# Antibody swaps against a phage head-tail adaptor

An arginine on one of the target's strands meets both chains of the starting antibody, which surround it with acidic and hydrogen-bonding side chains. The site also holds a tryptophan and several more arginines. The target is a phage head-tail adaptor from Alphaproteobacteria, and the binder is an antibody Fv.

Target: MALLDIDAGRLTARLVLERPGAVEDGQGGAATGFVELARVWALVEPRSFAEEEKGPGLVATVTHHVTVRARGDLVAGQRFRKGARVFDILAVRDPDETGRFQLALCREVTG

Starting design: VH: QVQLQESGPGLVKPSQTLSLTCSFSGFSINAKIIEVGWIRQPSGKGLEWLAYIGRDDDTVYNPSLKSRLTISKDTSKNQVSLKITSVTAADTAVYFCARQYDNNADYWGQGTLVTVSS VL: DIQMTQSTSSLSASVGDRVTITCRASQRIADHLAWYQQKPGKAVKLLIYYADNLQSGVPSRFSGSGSGTDYTLTISSLQQEDFATYFCQQIGATPYTFGQGTKLEIK

This is the structural model for those sequences.
């Protein structure tokens, strides 16, 4: 379904937006991890209705669409977190060309 | 009709724990897109955001106060509480609770003055 | 933390004047900005959310504008009841920091 009719009232999931960053490992060095950028209200839509296709790798691995109010710092390589659930951000789109919202194409990571 | 009301001790001695309660009506703390937060204002000074709590115990604290803050909720009473440990004169302020809707503080209480003094 | 700066702490104006209050963020905040009005003895009132959206019940003489790091609140024709302190707040990343405030005083 197209997301052209998004409004802020549909953004009902609370997610933590994280970016890659160095975190202390407790041994005088640094390890790769994630640091929090923001807490956002989001619309989280599973992609279970449309079958995953073998093609461009991005489409084959997308499990969720995550829509937020547009931000200057939202890019692929970041992730969303909700408790133990993690959603890697694979790509970011402007779904309605208004500049008001961004659509993140995400893969939920288990395990 | 959304309303919030702060209650607090008025006067607290240094090194004690400051306890504040926000009683509210017209919304649920477990509603989507809503949190309840605390803001303070020392006399004649600006506003300092302290913490919020939302559904599923989504909780964030201002790191400038580090581990001195604890926020909690009692959904059945429509109350949110804030504790500040080890208070000093620097904690003297008017304390406000406010509803956050889509991150904006759209309704505020009237505020309660807390003075930290010997 | 994102710092919010209201460079003018006090501003004098007369009824009927057009008044502009400015706010600058230490980094881009993508319109994640709110404006508030504070009067002594009254609850703080939200005026503008997400930079340019007028809160319900706020008179149309109030408006917000700006983008990136620079934002403004405009009162198009100042009324007696508008003498108050005005704060901006960024709402993009916790802690949700406030500007220092701009007190609007009668000339």

All structures and outcomes here are computed predictions, and none is a measurement.

Binder residues carry H: for heavy chain or L: for light chain, numbered sequentially along each chain shown. Target residues, such as that arginine, R14, and the tryptophan, W41, have no prefix. Each step makes one swap in the working design, the best so far, and is compared with it.

## The W41 patch and the R14 region

What does H:I33E do in CDR-H1?

Result: The predicted effect is strongly negative. Isoleucine rests against W41, while the glutamate variant cannot be placed reliably. A negative charge may be a poor substitute for that nonpolar contact.

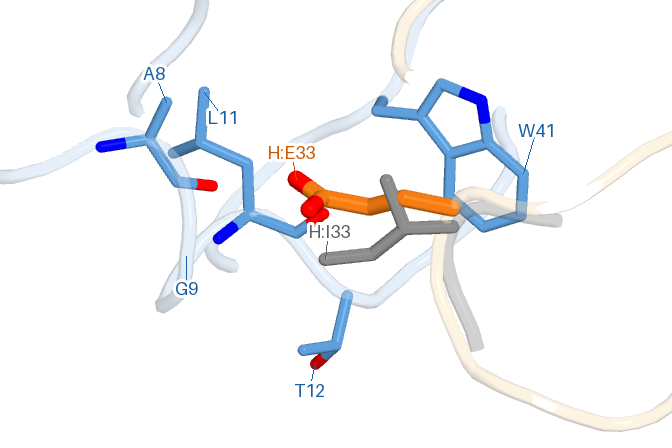
H:I33E, with the old side chain gray, the new one orange and target residues, including T12 and W41, blue. In every panel, a dashed line is a polar contact in that particular model; a bond that most other predictions lack is treated as absent in the text.

How does the aromatic swap H:I33Y compare?

Result: Its predicted effect is negative. Again there is no dependable model of the complex. The rigid ring may not fit where isoleucine meets W41, and H:I33 stays.

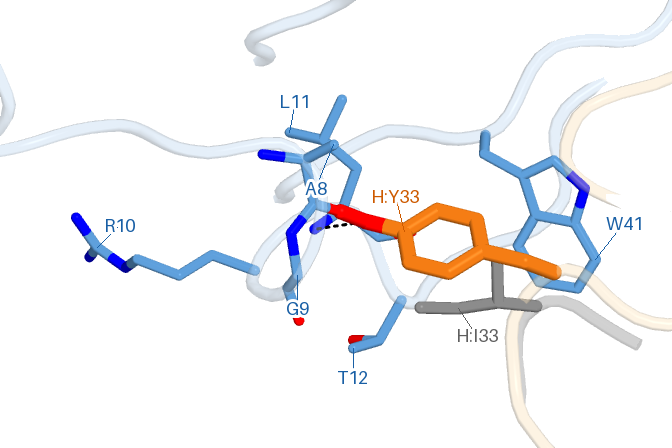
H:I33Y with target G9, T12 and W41.

What happens with L:T94E in CDR-L3?

Result: The predicted effect is strongly positive, and L:E94 joins the working design. Threonine only grazes E36. Glutamate forms a salt bridge with R14, lies against R39 and hydrogen-bonds to its backbone. Elsewhere, H:D56 gains a salt bridge with K82, while H:D58 loses its bridge to R14 and H:E35 its hydrogen bond to W41. The gains apparently outweigh both these losses and the nearby negative charge of E36.

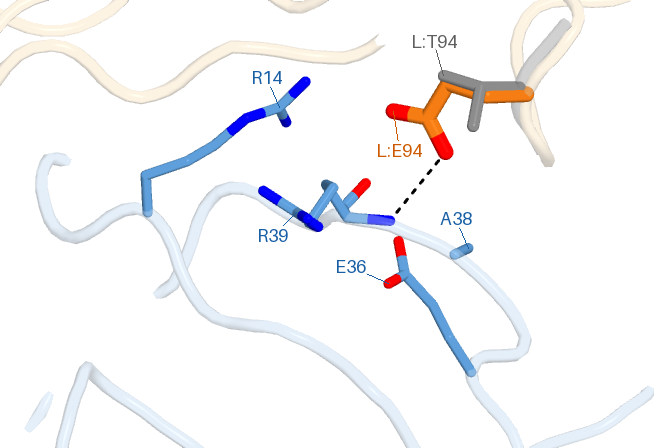
L:T94E with target R14, E36 and R39.

What about a charge in CDR-H3, through H:N103D?

Result: The predicted effect is neutral, so asparagine stays. Its hydrogen bond to R14 becomes a salt bridge, and H:I33 loses a contact with G9. R14 already has acidic partners, so another may add little.

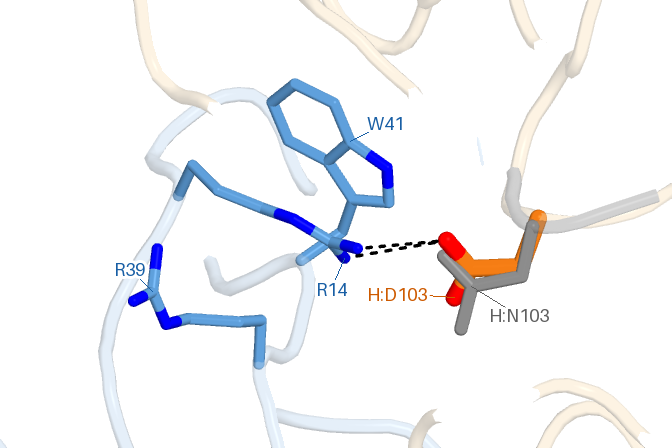
H:N103D with target R14, R39 and W41.

## Around R69, W41 and K82

How does a larger ring in CDR-L2, L:Y50W, fare?

Result: This swap has a negative predicted effect, and tyrosine is kept. Either ring lies against R69, and H:I33 loses touch with G9. These contacts do not clearly explain the decline.

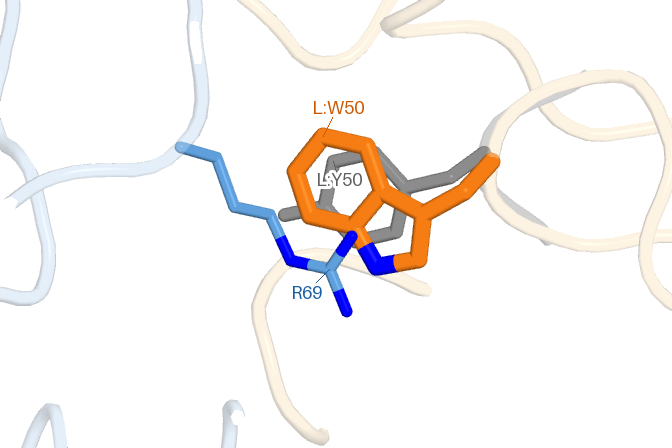
L:Y50W with target R69.

What if H:I33G removes that side chain altogether?

Result: A strongly negative effect is predicted. The working design's isoleucine touches G9, T12 and W41, whereas the glycine variant's placement is uncertain. Lost packing and a looser loop are plausible causes.

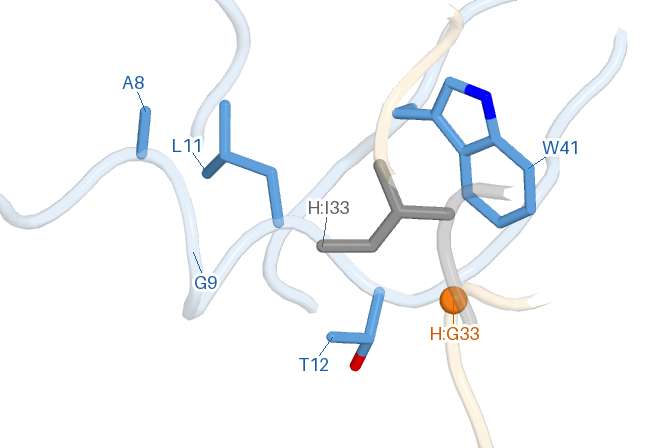
H:I33G with target G9, T12 and W41.

What follows from H:D56Q in CDR-H2?

Result: The predicted effect is large and negative. Aspartate forms a salt bridge with K82, which neutral glutamine hardly contacts. The charge pairing seems important, and H:D56 remains.

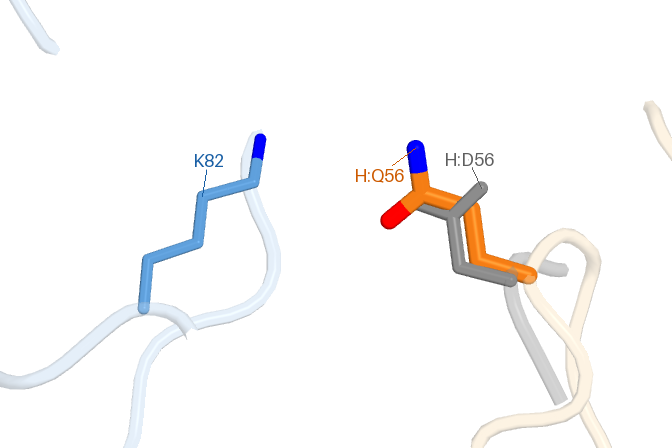
H:D56Q with target K82.

## The R71 loop and the neighbouring strands

What comes of giving CDR-L3 a ring with L:G92F?

Result: The predicted effect is positive, and L:F92 is carried forward. The backbone hydrogen bond to R71 persists, and the ring adds packing against R71 and D73. Arginine offers a flat head and a hydrocarbon stem, which a side chain can probably cover better than glycine can.

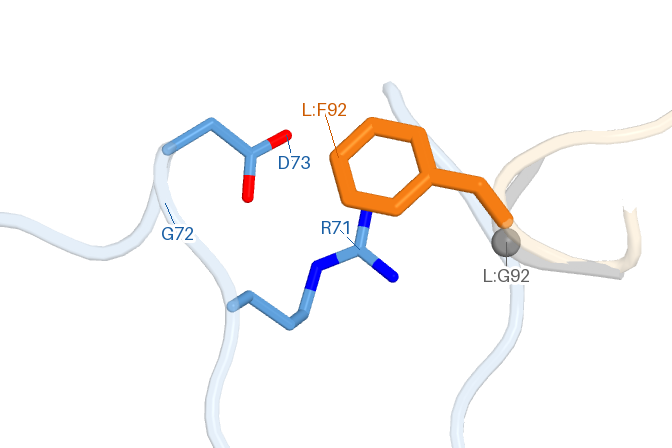
L:G92F with target R71, G72 and D73.

How does H:N103D behave in this new background?

Result: Once more the predicted effect is neutral. A salt bridge to R14 replaces the hydrogen bond without evident benefit, and the swap is set aside.

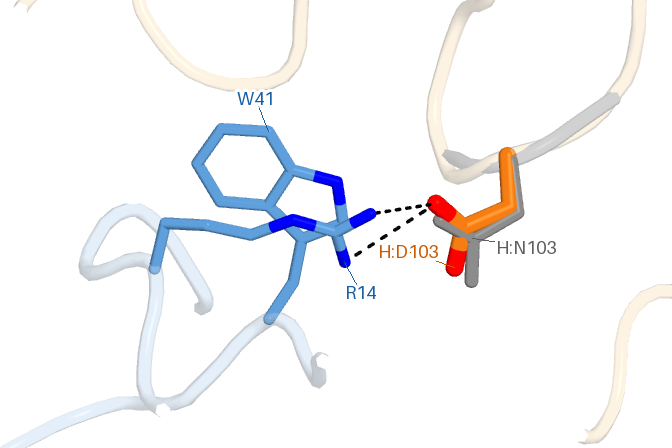
H:N103D with target R14 and W41.

What does another CDR-L3 ring, L:A93F, do?

Result: Its predicted effect is strongly negative, so alanine stays. Alanine just brushes L37 and A38. Phenylalanine presses on A38, but L:E94 loses its hydrogen bond to the R39 backbone. The bulk may push its neighbour out of position.

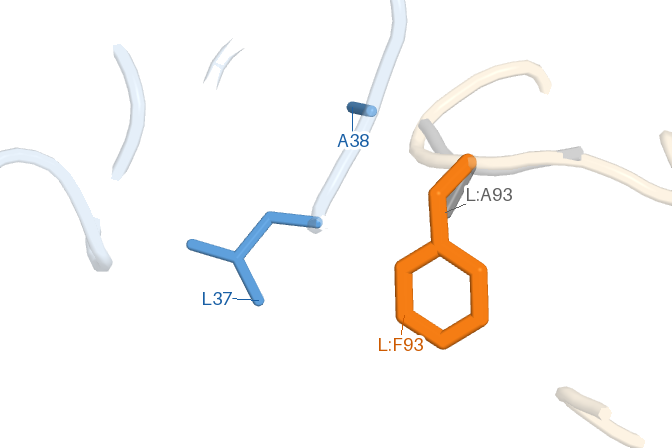
L:A93F with target L37 and A38.

What changes when L:F92L makes the side chain aliphatic?

Result: The predicted effect is negligible, and phenylalanine is retained. Leucine keeps the backbone hydrogen bond and packing with R71 but gives up D73. Neither aromaticity nor the D73 contact appears essential.

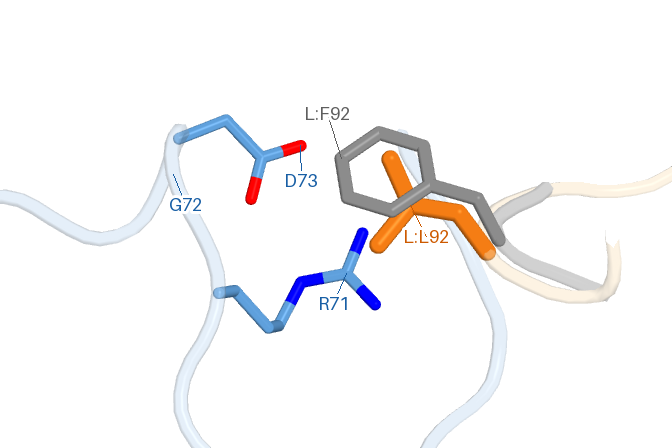
L:F92L with target R71 and D73.

How does H:D58Q in CDR-H2 turn out?

Result: It has a strongly negative predicted effect and is dropped. Aspartate's salt bridge with R39 gives way to glutamine leaning on R14. The H:D56 bridge to K82 also disappears, as does a hydrogen bond from H:R55 to the T12 backbone. This acid may help position the whole loop.

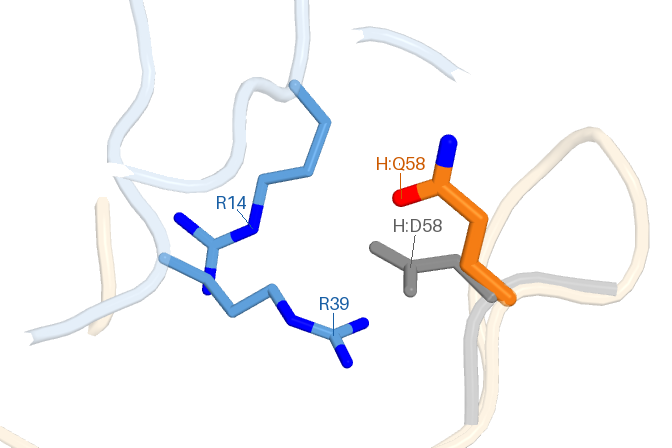
H:D58Q with target R14 and R39.

## The stretch from A8 to T12

What happens when H:D102Y trades an acid for a ring in CDR-H3?

Result: The effect is predicted to be neutral, so aspartate stays. The salt bridge with R69 is lost. Instead, tyrosine hydrogen-bonds to the backbone of A8, G9 and L11 and nestles against G9, L11 and W41, while H:N103 gains a hydrogen bond to W41. The two arrangements seem similar in worth.

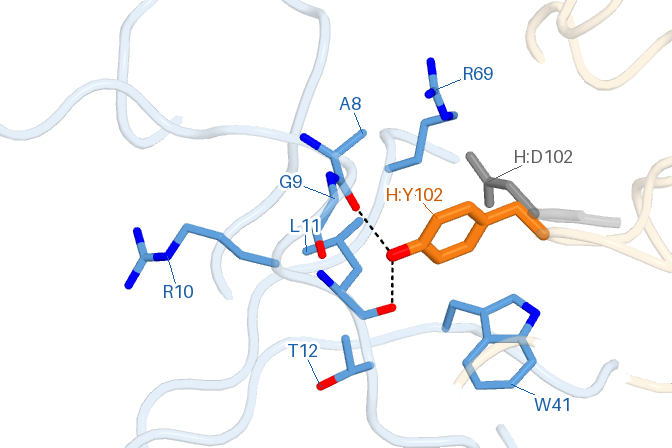
H:D102Y with target A8, G9, L11, W41 and R69.

What does a positive charge do in CDR-H1, with H:I33R?

Result: A positive effect is predicted, and H:R33 enters the working design. Arginine preserves isoleucine's contacts with G9, T12 and W41, adds packing against L11, and hydrogen-bonds to the backbone of A8 and L11. Its flexible stem and donor tip probably offer a combination that glutamate, tyrosine and glycine lack, enough to offset the like charge of nearby R69.

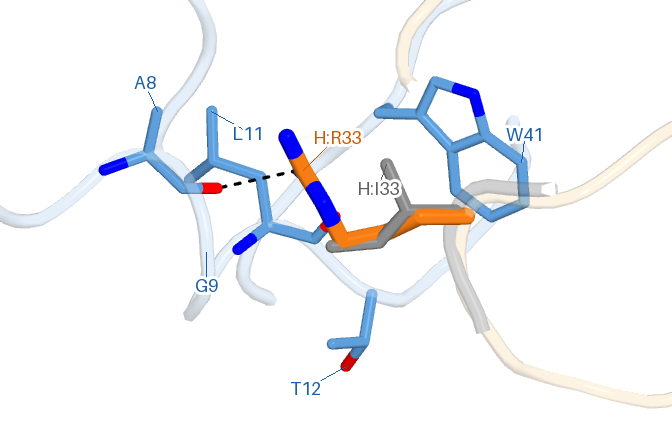
H:I33R with target A8, G9, L11, T12 and W41.

## Partners of R14 and R71

What if H:Y52A trims a CDR-H2 ring?

Result: The predicted effect is neutral, and tyrosine remains. Alanine loses the hydrogen bond to R14 and makes no lasting target contact. A new backbone hydrogen bond from H:T59 to R39 may compensate.

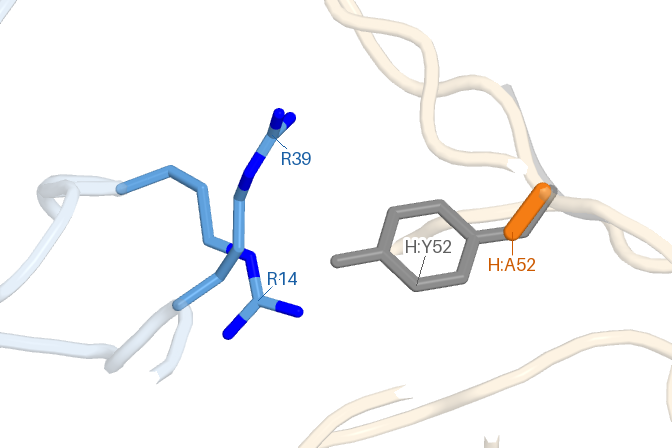
H:Y52A with target R14 and R39.

How does a longer amide, H:N103Q, compare?

Result: Essentially no effect is predicted, so asparagine stays. Glutamine keeps the hydrogen bond to R14 and adds packing with R14 and W41, while L:D52 gains a salt bridge with target R100. The contacts leave the lack of improvement unexplained.

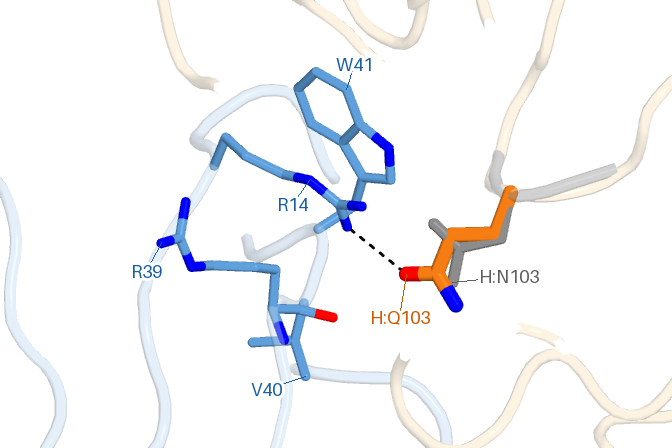
H:N103Q with target R14 and W41.

What about a polar ring in CDR-L3, L:F92H?

Result: Its predicted effect is neutral, and phenylalanine is kept. Histidine retains the backbone hydrogen bond and packing with R71, adds a side-chain hydrogen bond to it, and loses D73. As with leucine, covering R71 appears to be what counts.

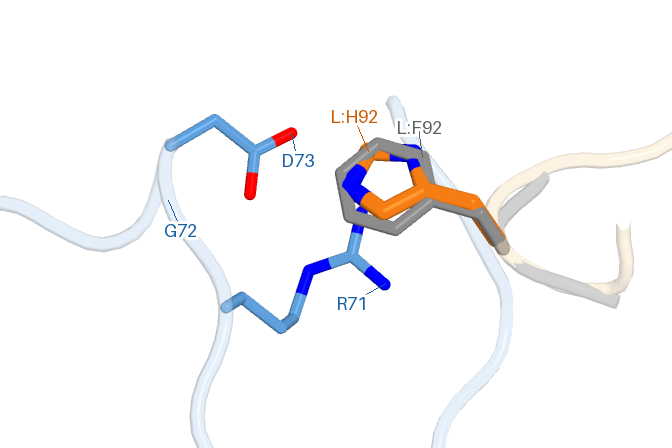
L:F92H with target R71 and D73.

## The whole interface

The best design in the series carries L:T94E, L:G92F and H:I33R. Together their predicted effect is strongly positive relative to the start, and the interface is modelled with confidence.

Final design: VH: QVQLQESGPGLVKPSQTLSLTCSFSGFSINAKRIEVGWIRQPSGKGLEWLAYIGRDDDTVYNPSLKSRLTISKDTSKNQVSLKITSVTAADTAVYFCARQYDNNADYWGQGTLVTVSS VL: DIQMTQSTSSLSASVGDRVTITCRASQRIADHLAWYQQKPGKAVKLLIYYADNLQSGVPSRFSGSGSGTDYTLTISSLQQEDFATYFCQQIFAEPYTFGQGTKLEIK

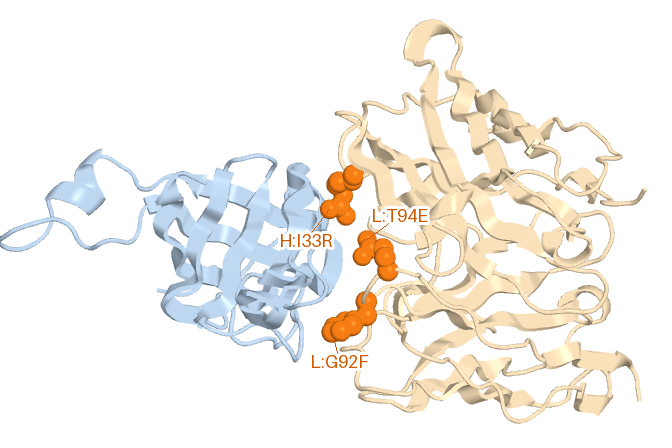
The final complex, with the target pale blue, the binder pale orange and side chains that differ from the start as orange spheres.

The predictions favor well-placed acids facing this target's basic strands. L:E94 engages R14 and the R39 backbone. H:D56 and H:D58 both pair with K82 in the final model, and neither tolerates glutamine. At L:92 the preference is for a side chain that covers R71, with phenylalanine, leucine and histidine about equal. At H:33 it is for arginine, which lies against W41 while reaching the target's backbone. H:52, H:102 and H:103 accept the alternatives tried, without gain.

The predictions argue against glutamate, glycine or tyrosine at H:33, tryptophan at L:50, a bulky ring at L:93, and removing the charge at H:56 or H:58. They favor additions that preserve the polar contacts of CDR-H2 with K82 and of CDR-L3 with R14 and R39.